# Fitting a nanobody to the VWFD domain of vitellogenin-3

The binding site on the VWFD domain of *Caenorhabditis elegans* vitellogenin-3 poses a problem of mixed chemistry. Its strands and loops place lysines, acidic side chains and hydrophobic groups close together, so a binder residue approaching one kind of neighbour often meets another.

Target sequence: ATCKVGQSEVSTFDNVIYRAPLTTCYSLVAKDCSEQPRFAVLAKKINKNSEELLVKVVRREEEIVVKKSDDKFLVKVDEKKVNPTELEQYNIEILGDNLIVIRLPHGEVRFDGYTVKTNMPSVASQNQLCGLCGNNDGERDNEFMTADNYETEDVEEFHRSYLLKNEECE

Starting nanobody: EVQLVESGGGLVQPGGSLRLSCAASGFSIRLYKMSWVRQAPGKGLEWIGRILPEGFTKYNPSLKSLVTISRDNSKNTLYLQMNSLRAEDTATYYCARHKNTDFSDEDTEGVYDYWGQGTTVTVSS

A model of the two together, with the target as the first chain:
């Protein structure tokens, strides 16, 4: 199953499409919300007027931050810049200079500067995922489970519940 | 005003356990990357571990089996649980808030923008 998140639109793991404008604050795209979380994917806009995103991927202990700048991917792992020649040791690769791929325990994240795609096998992720991408349970009628663990029919409420708003972003 | 106040330090016997607290005010702890750092007498700073807003922790490999970081977002408090304490764990323990520097141009800038005053742990017979 694949979830797609752009600057204003989300297509969930269960193929529900809705409008969710990203801001300069991180939004939780997809996270392993089991008792022992293994990954999280977050995204935000680089600035208010940009269609480009900045993506954070957390793999257990590693915090990976990626953006595209001047047609190149800039990568930090645990606050250290990673040269393109070092990416392979972090299970990160760049395909055709236009796509960065970050491996997850049971899937991967693909990012082209504008859209972040999270690929997860349904069996490995069923009923344990949370975030803007939904729970990947194969059902379309319970996709809007908020971060406070209640269902809503209000997509704006659902979207806001995954926004990590602080004083330094908008 | 952002403030971080550590507590829970004191004298403990070798092999003992201790839980330190870091009470935060002026910001929501759930929204920031937070670290515990310690400084033994006459030594430099040693990073213990950190917790991300998403709840993920990472620890100094040399301390990983001895420490656990947690937080209670409703109390706006960060915790450090330490077990199997040894004399070499005697130090002043600090909590610190990371700067939000996703892609800062300056690698020489400090990683933290706010520190607590520290709480002293003494491990002694």
């Amino acid at each position: 199953a694949t979830c797609k998140v752009g600057q204003s639109e989300v297509s969930t793991f269960d193929n529900v499409i809705y409008r969710a404008p990203l801001t300069t604050c991180y939004s939780l795209v997809a996270k392993d919300c089991s008792e022992q979380p293994r990954f999280a994917v977050l995204a935000k806009k680089i600035n208010k007027n940009s269609e480009e995103l900045l993506v954070k991927v957390v793999r257990r202990e590693e915090e990976i931050v990626v953006k595209k700048s001047d047609d190149k991917f800039l990568v930090k792992v645990d606050e250290k810049k990673v040269n393109p020649t070092e990416l392979e040791q972090y299970n990160i690769e760049i395909l055709g200079d236009n796509l960065i791929v970050i491996r997850l325990p049971h899937g991967e994240v693909r990012f082209d500067g504008y859209t972040v795609k999270t690929n997860m096998p349904s069996v490995a992720s069923q009923n344990q995922l949370c975030g803007l991408c939904g729970n990947n349970d194969g059902e379309r009628d319970n996709e809007f489970m908020t971060a406070d663990n209640y269902e809503t029919e209000d997509v704006e409420e659902f979207h806001r519940s995954y926004l990590l708003k602080n004083e330094e972003c908008e | 005003e952002v403030q971080l106040v550590e507590s829970g330090g004191g004298l403990v016997q070798p092999g003992g356990s201790l839980r330190l607290s870091c009470a935060a005010s002026g910001f929501s702890i759930r929204l920031y990357k937070m670290s515990w750092v310690r400084q033994a007498p006459g030594k430099g700073l040693e990073w213990i571990g950190r917790i991300l807003p998403e709840g993920f922790t990472k620890y100094n490999p040399s301390l990983k089996s001895l420490v656990t970081i947690s937080r209670d977002n409703s109390k706006n408090t960060l915790y450090l649980q330490m077990n199997s304490l040894r004399a070499e764990d005697t130090a002043t323990y600090y909590c610190a808030r990371h700067k939000n520097t996703d892609f800062s141009d300056e690698d020489t800038e400090g990683v933290y923008d706010y520190w607590g005053q520290g709480t002293t742990v003494t491990v002694s017979s």

All structures and binding effects described here are computed predictions, not measurements. Residues are numbered sequentially along each chain, without an antibody numbering scheme. Each candidate makes replacements in the current lead, initially the starting nanobody, and is compared with it.

## 1. Y32V/V111N

The predicted binding verdict on Y32V/V111N: improved. In CDR1, binder Tyr32 rests against target Asn166 and hydrogen-bonds to Glu167, whereas valine finds no lasting partner. Binder position 111, in CDR3, has none before or after.

Elsewhere, binder Thr101 gains a hydrogen bond to target Glu79, and binder Asp105 a salt bridge to target Lys67. The benefit may come indirectly from CDR3 settling differently, but neither replacement can be credited alone. Both carry forward.

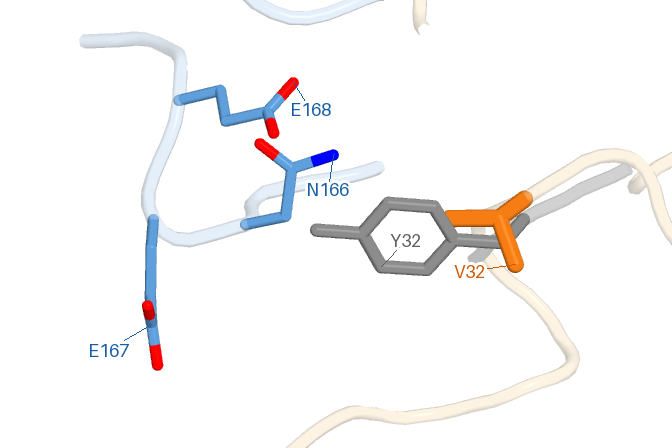
Y32V near target Asn166, Glu167 and Glu168, with the old side chain gray, the new one orange and target residues blue. Throughout, dashed lines are the polar contacts of just the one model drawn; the text counts only contacts that most of the models share.

## 2. F103Y

I'd call F103Y a slight winner for predicted binding. In CDR3, binder Phe103 lies against target Lys44, Ile46 and Leu54, with its backbone bonded to Lys67. Tyrosine keeps all this and adds hydrogen bonds to the target backbone at Lys45 and Ile46. Its hydroxyl plausibly supplies the small gain, and this candidate becomes the current lead.

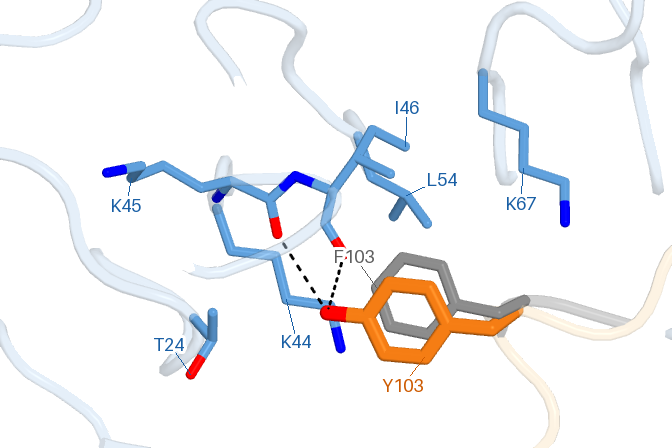
F103Y among target Lys44, Lys45, Ile46 and Leu54.

## 3. R30V/K58H

The computed binding call for R30V/K58H is a loss. Binder Arg30 only grazes target Leu164, and valine loses that touch. In CDR2, binder Lys58 forms a salt bridge with target Asp78, while the shorter, mostly neutral histidine bonds to the target backbone at Arg59 and Arg60. The missing charge pair is the likelier cause, though it is not isolated. Neither replacement is kept.

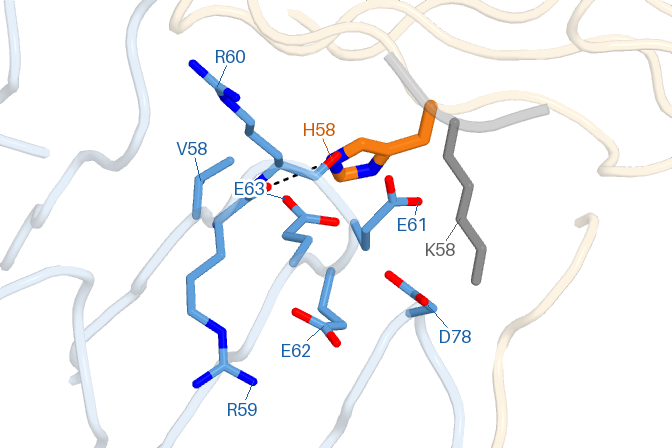
K58H beside target Arg59, Arg60, Glu61 and Asp78.

## 4. T57K

If T57K goes ahead, the current lead is expected to be roughly matched. Threonine and lysine alike merely brush target Arg60 and Glu61 from this CDR2 position, so the added charge appears to find no useful partner. The binder keeps Thr57.

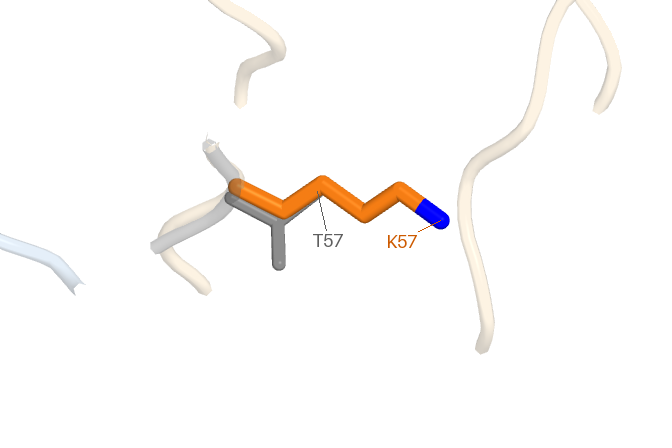
T57K, with no target residue near enough to be drawn.

## 5. K33V/E109Q

If you make K33V/E109Q, predicted binding goes down. Binder Lys33 in CDR1 pairs with target Glu63 and Glu79, while valine scarcely reaches Glu63. Binder Glu109 in CDR3 pairs with target Lys80, and glutamine trades that for hydrogen bonds to the target backbone at Asp78 and Glu79. Each replacement removes a complementary charge, so either could be responsible. Both are dropped.

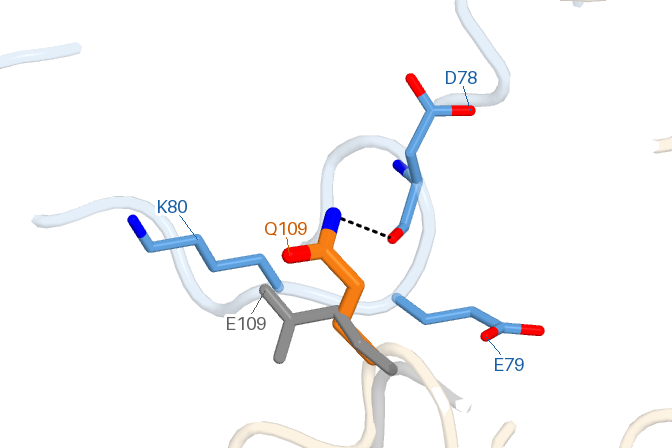
E109Q beside target Asp78, Glu79 and Lys80.

## 6. R50L

The modelled binding verdict on R50L: worsened. In CDR2, binder Arg50 forms a salt bridge with target Asp78 and a hydrogen bond to the Glu61 backbone. Leucine can offer neither, and the bridge from binder Lys64 to target Glu61 also disappears. This lone replacement suggests that the acidic patch needs a long, positive hydrogen-bond donor here. Arg50 stays.

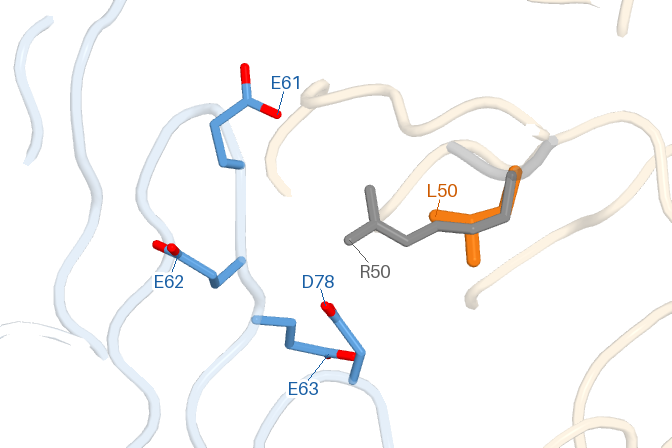
R50L facing target Glu61, Glu62, Glu63 and Asp78.

## 7. V32Y/N100D

I'd call V32Y/N100D a winner for modelled binding. The restored binder Tyr32 lies against target Asn166 and Glu168 and bonds to the Glu167 backbone. In CDR3, binder Asn100 hardly engages the target, but aspartate forms a salt bridge with target Lys44 and a backbone hydrogen bond to Glu168, despite that residue's like charge. Binder Asp102 meanwhile gives up target Lys44 and settles against Val65.

Aromatic packing and the new charge pairing may both contribute. This candidate becomes the current lead.

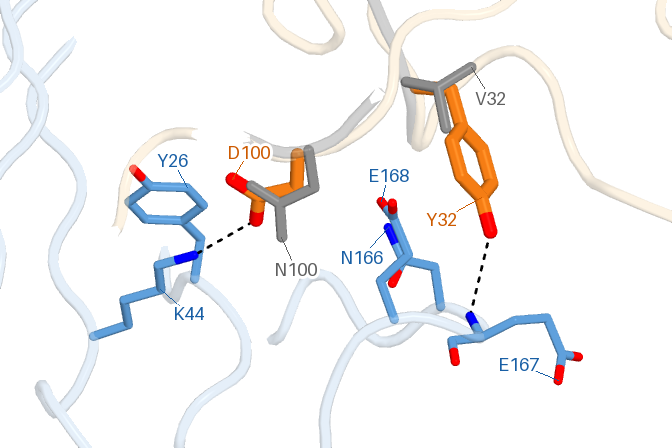
V32Y/N100D with target Lys44, Asn166, Glu167 and Glu168.

## 8. T101H/Y103Q

The predicted binding call for T101H/Y103Q is essentially no change. Binder position 101 bonds to target Lys76 through its backbone, which histidine preserves. Binder Gln103 still contacts target Ile46, Leu54 and Lys67, though it loses tyrosine's links to Thr24, Lys44 and Lys45. The retained contacts seem sufficient, but neither replacement is adopted.

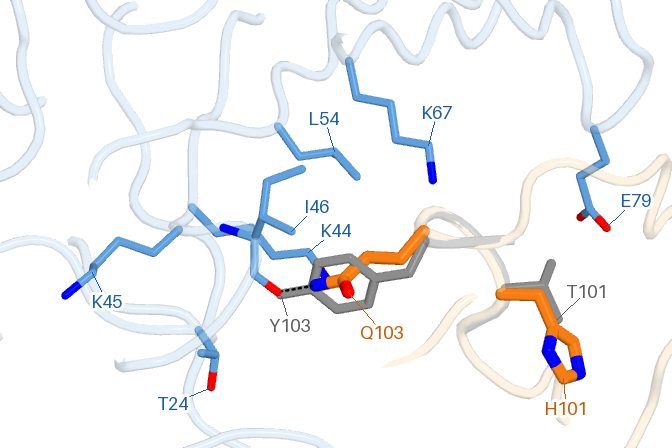
T101H/Y103Q near target Ile46, Leu54, Lys67 and Glu79.

## 9. Y103D

If Y103D goes ahead, the current lead is about equalled in computed binding. Binder Asp103 sheds the ring's packing and hydrogen bonds, keeping only the backbone bond to target Lys67. A new salt bridge from binder Asp102 to target Lys56 may compensate, or the ring may simply contribute little. Tyr103 remains.

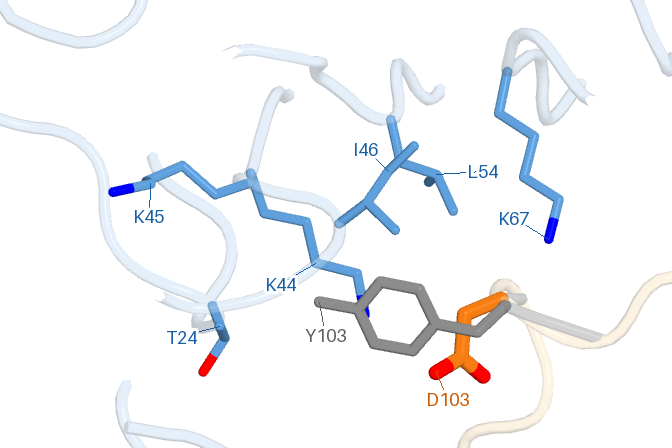
Y103D among target Lys44, Ile46, Leu54 and Lys67.

## 10. D107E

If you make D107E, predicted binding stays about level. Either acid at this CDR3 position bonds to the backbone of target Lys81. The longer glutamate also leans on target Lys80 and Lys81, but binder Thr108 loses hydrogen bonds to target Lys76 and Glu79. These changes may cancel, and the binder keeps Asp107.

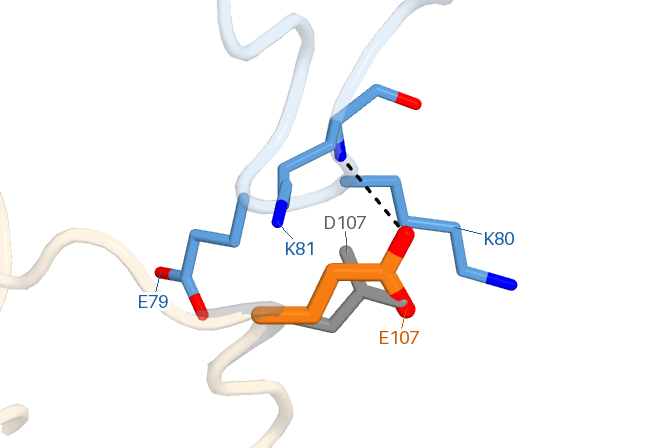
D107E beside target Glu79, Lys80 and Lys81.

## 11. Y103D/N111V

The computed binding verdict on Y103D/N111V: steady. Binder Asp103 again retains only its backbone bond to target Lys67, and neither residue at binder position 111 holds a stable contact. Since Y103D alone is also neutral, position 111 seems to matter little in this background. The current lead stands.

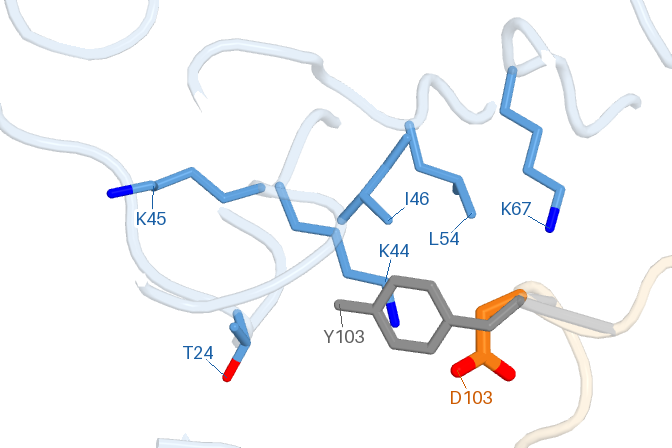
Y103D with target Thr24, Lys44, Ile46 and Lys67.

## 12. D102Q/T108K

I'd call D102Q/T108K a loser for predicted binding, by a wide margin. Binder Asp102 hydrogen-bonds to target Tyr26 and nestles against Leu54 and Val65, whereas glutamine bonds only to Lys44. Binder Thr108 hydrogen-bonds to target Lys76 and Glu79, whereas lysine just skims Glu79. The bridge from binder Asp100 to target Lys44 also goes.

Longer side chains may disrupt a close CDR3 fit, and the added positive charge may be unwelcome among target lysines. Their separate effects are unknown, and both are discarded.

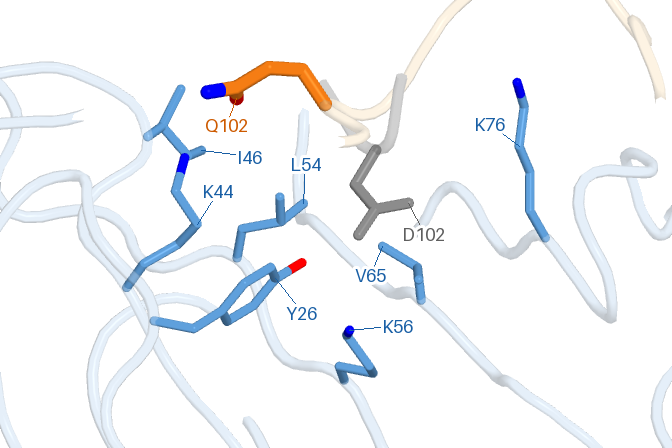
D102Q among target Tyr26, Lys44, Leu54 and Val65.

## 13. L31Y/L52F

The modelled binding call for L31Y/L52F is a loss. In CDR1, binder Tyr31 stays against target Leu164 but shifts its other packing from Asn166 to Lys165. In CDR2, binder Leu52 sits against target Val58 and Glu63, and phenylalanine keeps only Glu63. Salt bridges from binder Arg50 to target Asp78 and binder Glu54 to target Lys56 vanish. Either bulky ring could be disturbing the fit, and both leucines stay.

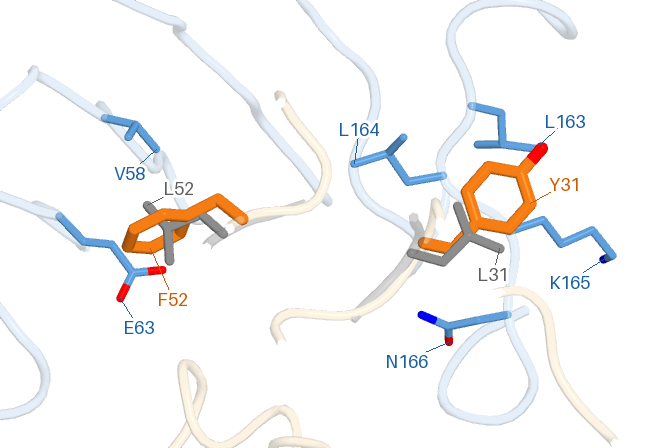
L31Y/L52F with target Val58, Glu63, Leu164, Lys165 and Asn166.

## 14. F56I/T101K

If F56I/T101K goes ahead, the current lead is predicted to remain by far the better binder. Binder Phe56 in CDR2 spreads across target Pro37, Arg38, Phe39, Ala40, Val58 and Arg60, and the smaller isoleucine loses Arg38 and Ala40. Binder Lys101 loses the backbone bond to target Lys76. The whole nanobody shifts, shedding some CDR1 contacts too.

Reduced hydrophobic coverage, repulsion from target lysines or both could explain this. Neither replacement is kept.

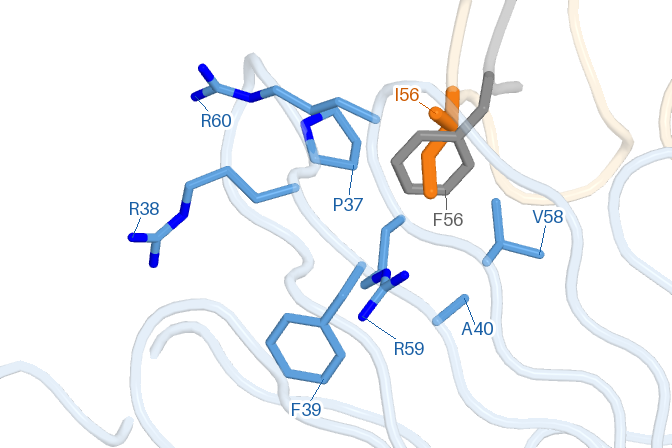
F56I against target Pro37, Arg38, Phe39, Ala40, Val58 and Arg60.

## 15. L31Y/D100N

If you make L31Y/D100N, computed binding falls. Binder Tyr31 again packs against target Lys165 in place of Asn166. Binder Asn100 loses aspartate's links to target Lys44 and Glu168, although binder Asp102 takes over the Lys44 bridge. L31Y recurs from candidate 13, which makes it suspect, but it is not tested alone. The current lead is unchanged.

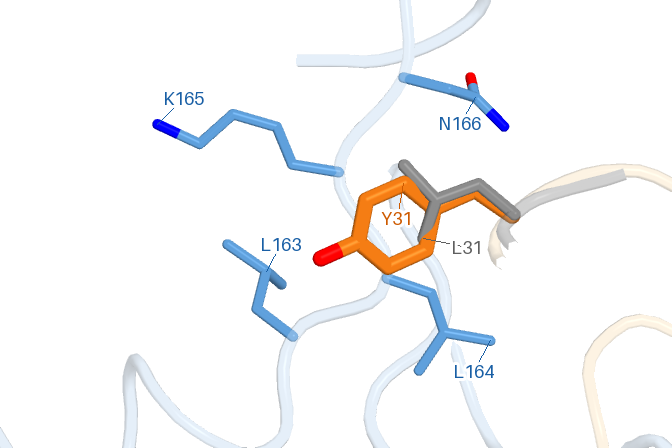
L31Y beside target Leu163, Leu164, Lys165 and Asn166.

## 16. D100N/Y103D

The predicted binding verdict on D100N/Y103D: about steady. Binder Asn100 gives up the salt bridge to target Lys44, and binder Asp103, though lacking the ring's packing, picks it up. This suggests that the acid serving that lysine can come from different CDR3 positions. Neither replacement is adopted.

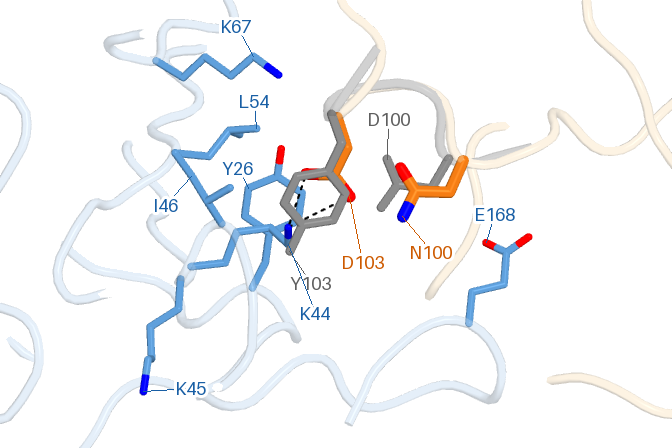
D100N/Y103D near target Tyr26, Lys44, Lys67 and Glu168.

## The final design and what the target wants

The best design overall is candidate 7, which differs from the start by N100D/F103Y/V111N. It is predicted to bind far better than the starting nanobody, with a confidently modelled interface.

Final sequence: EVQLVESGGGLVQPGGSLRLSCAASGFSIRLYKMSWVRQAPGKGLEWIGRILPEGFTKYNPSLKSLVTISRDNSKNTLYLQMNSLRAEDTATYYCARHKDTDYSDEDTEGNYDYWGQGTTVTVSS

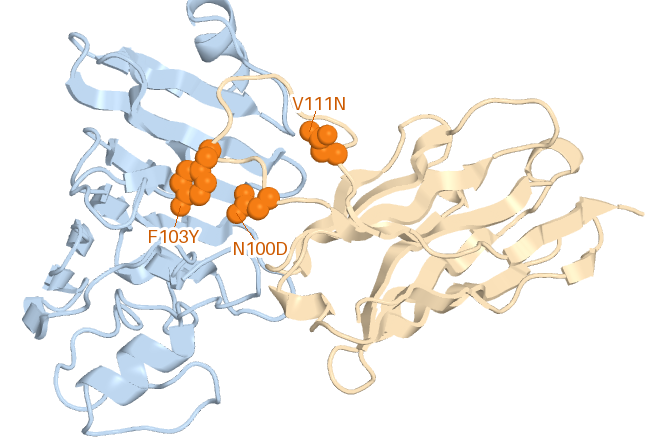
The final complex, with the target pale blue, the binder pale orange and side chains that differ from the start as orange spheres.

The predictions favor positive side chains at binder positions 33, 50 and 58, facing target Glu61, Glu63, Asp78 and Glu79. The evidence is cleanest for Arg50. For packing, they favor binder Phe56 over the patch around target Phe39, with leucines at 31 and 52 and, less certainly, tyrosine at 32.

In CDR3, they favor an acid within reach of target Lys44 and short polar residues such as binder Asp102 and Thr108. Tyrosine has a slight edge over phenylalanine at 103, but that position tolerates the other replacements tried, as do 57, 107 and 111.

Although the evidence comes mostly from paired replacements, the predictions argue against removing the binder's positive charges at the acidic patch, enlarging its leucines to aromatic rings, shrinking Phe56, or putting lysine at 101 or 108.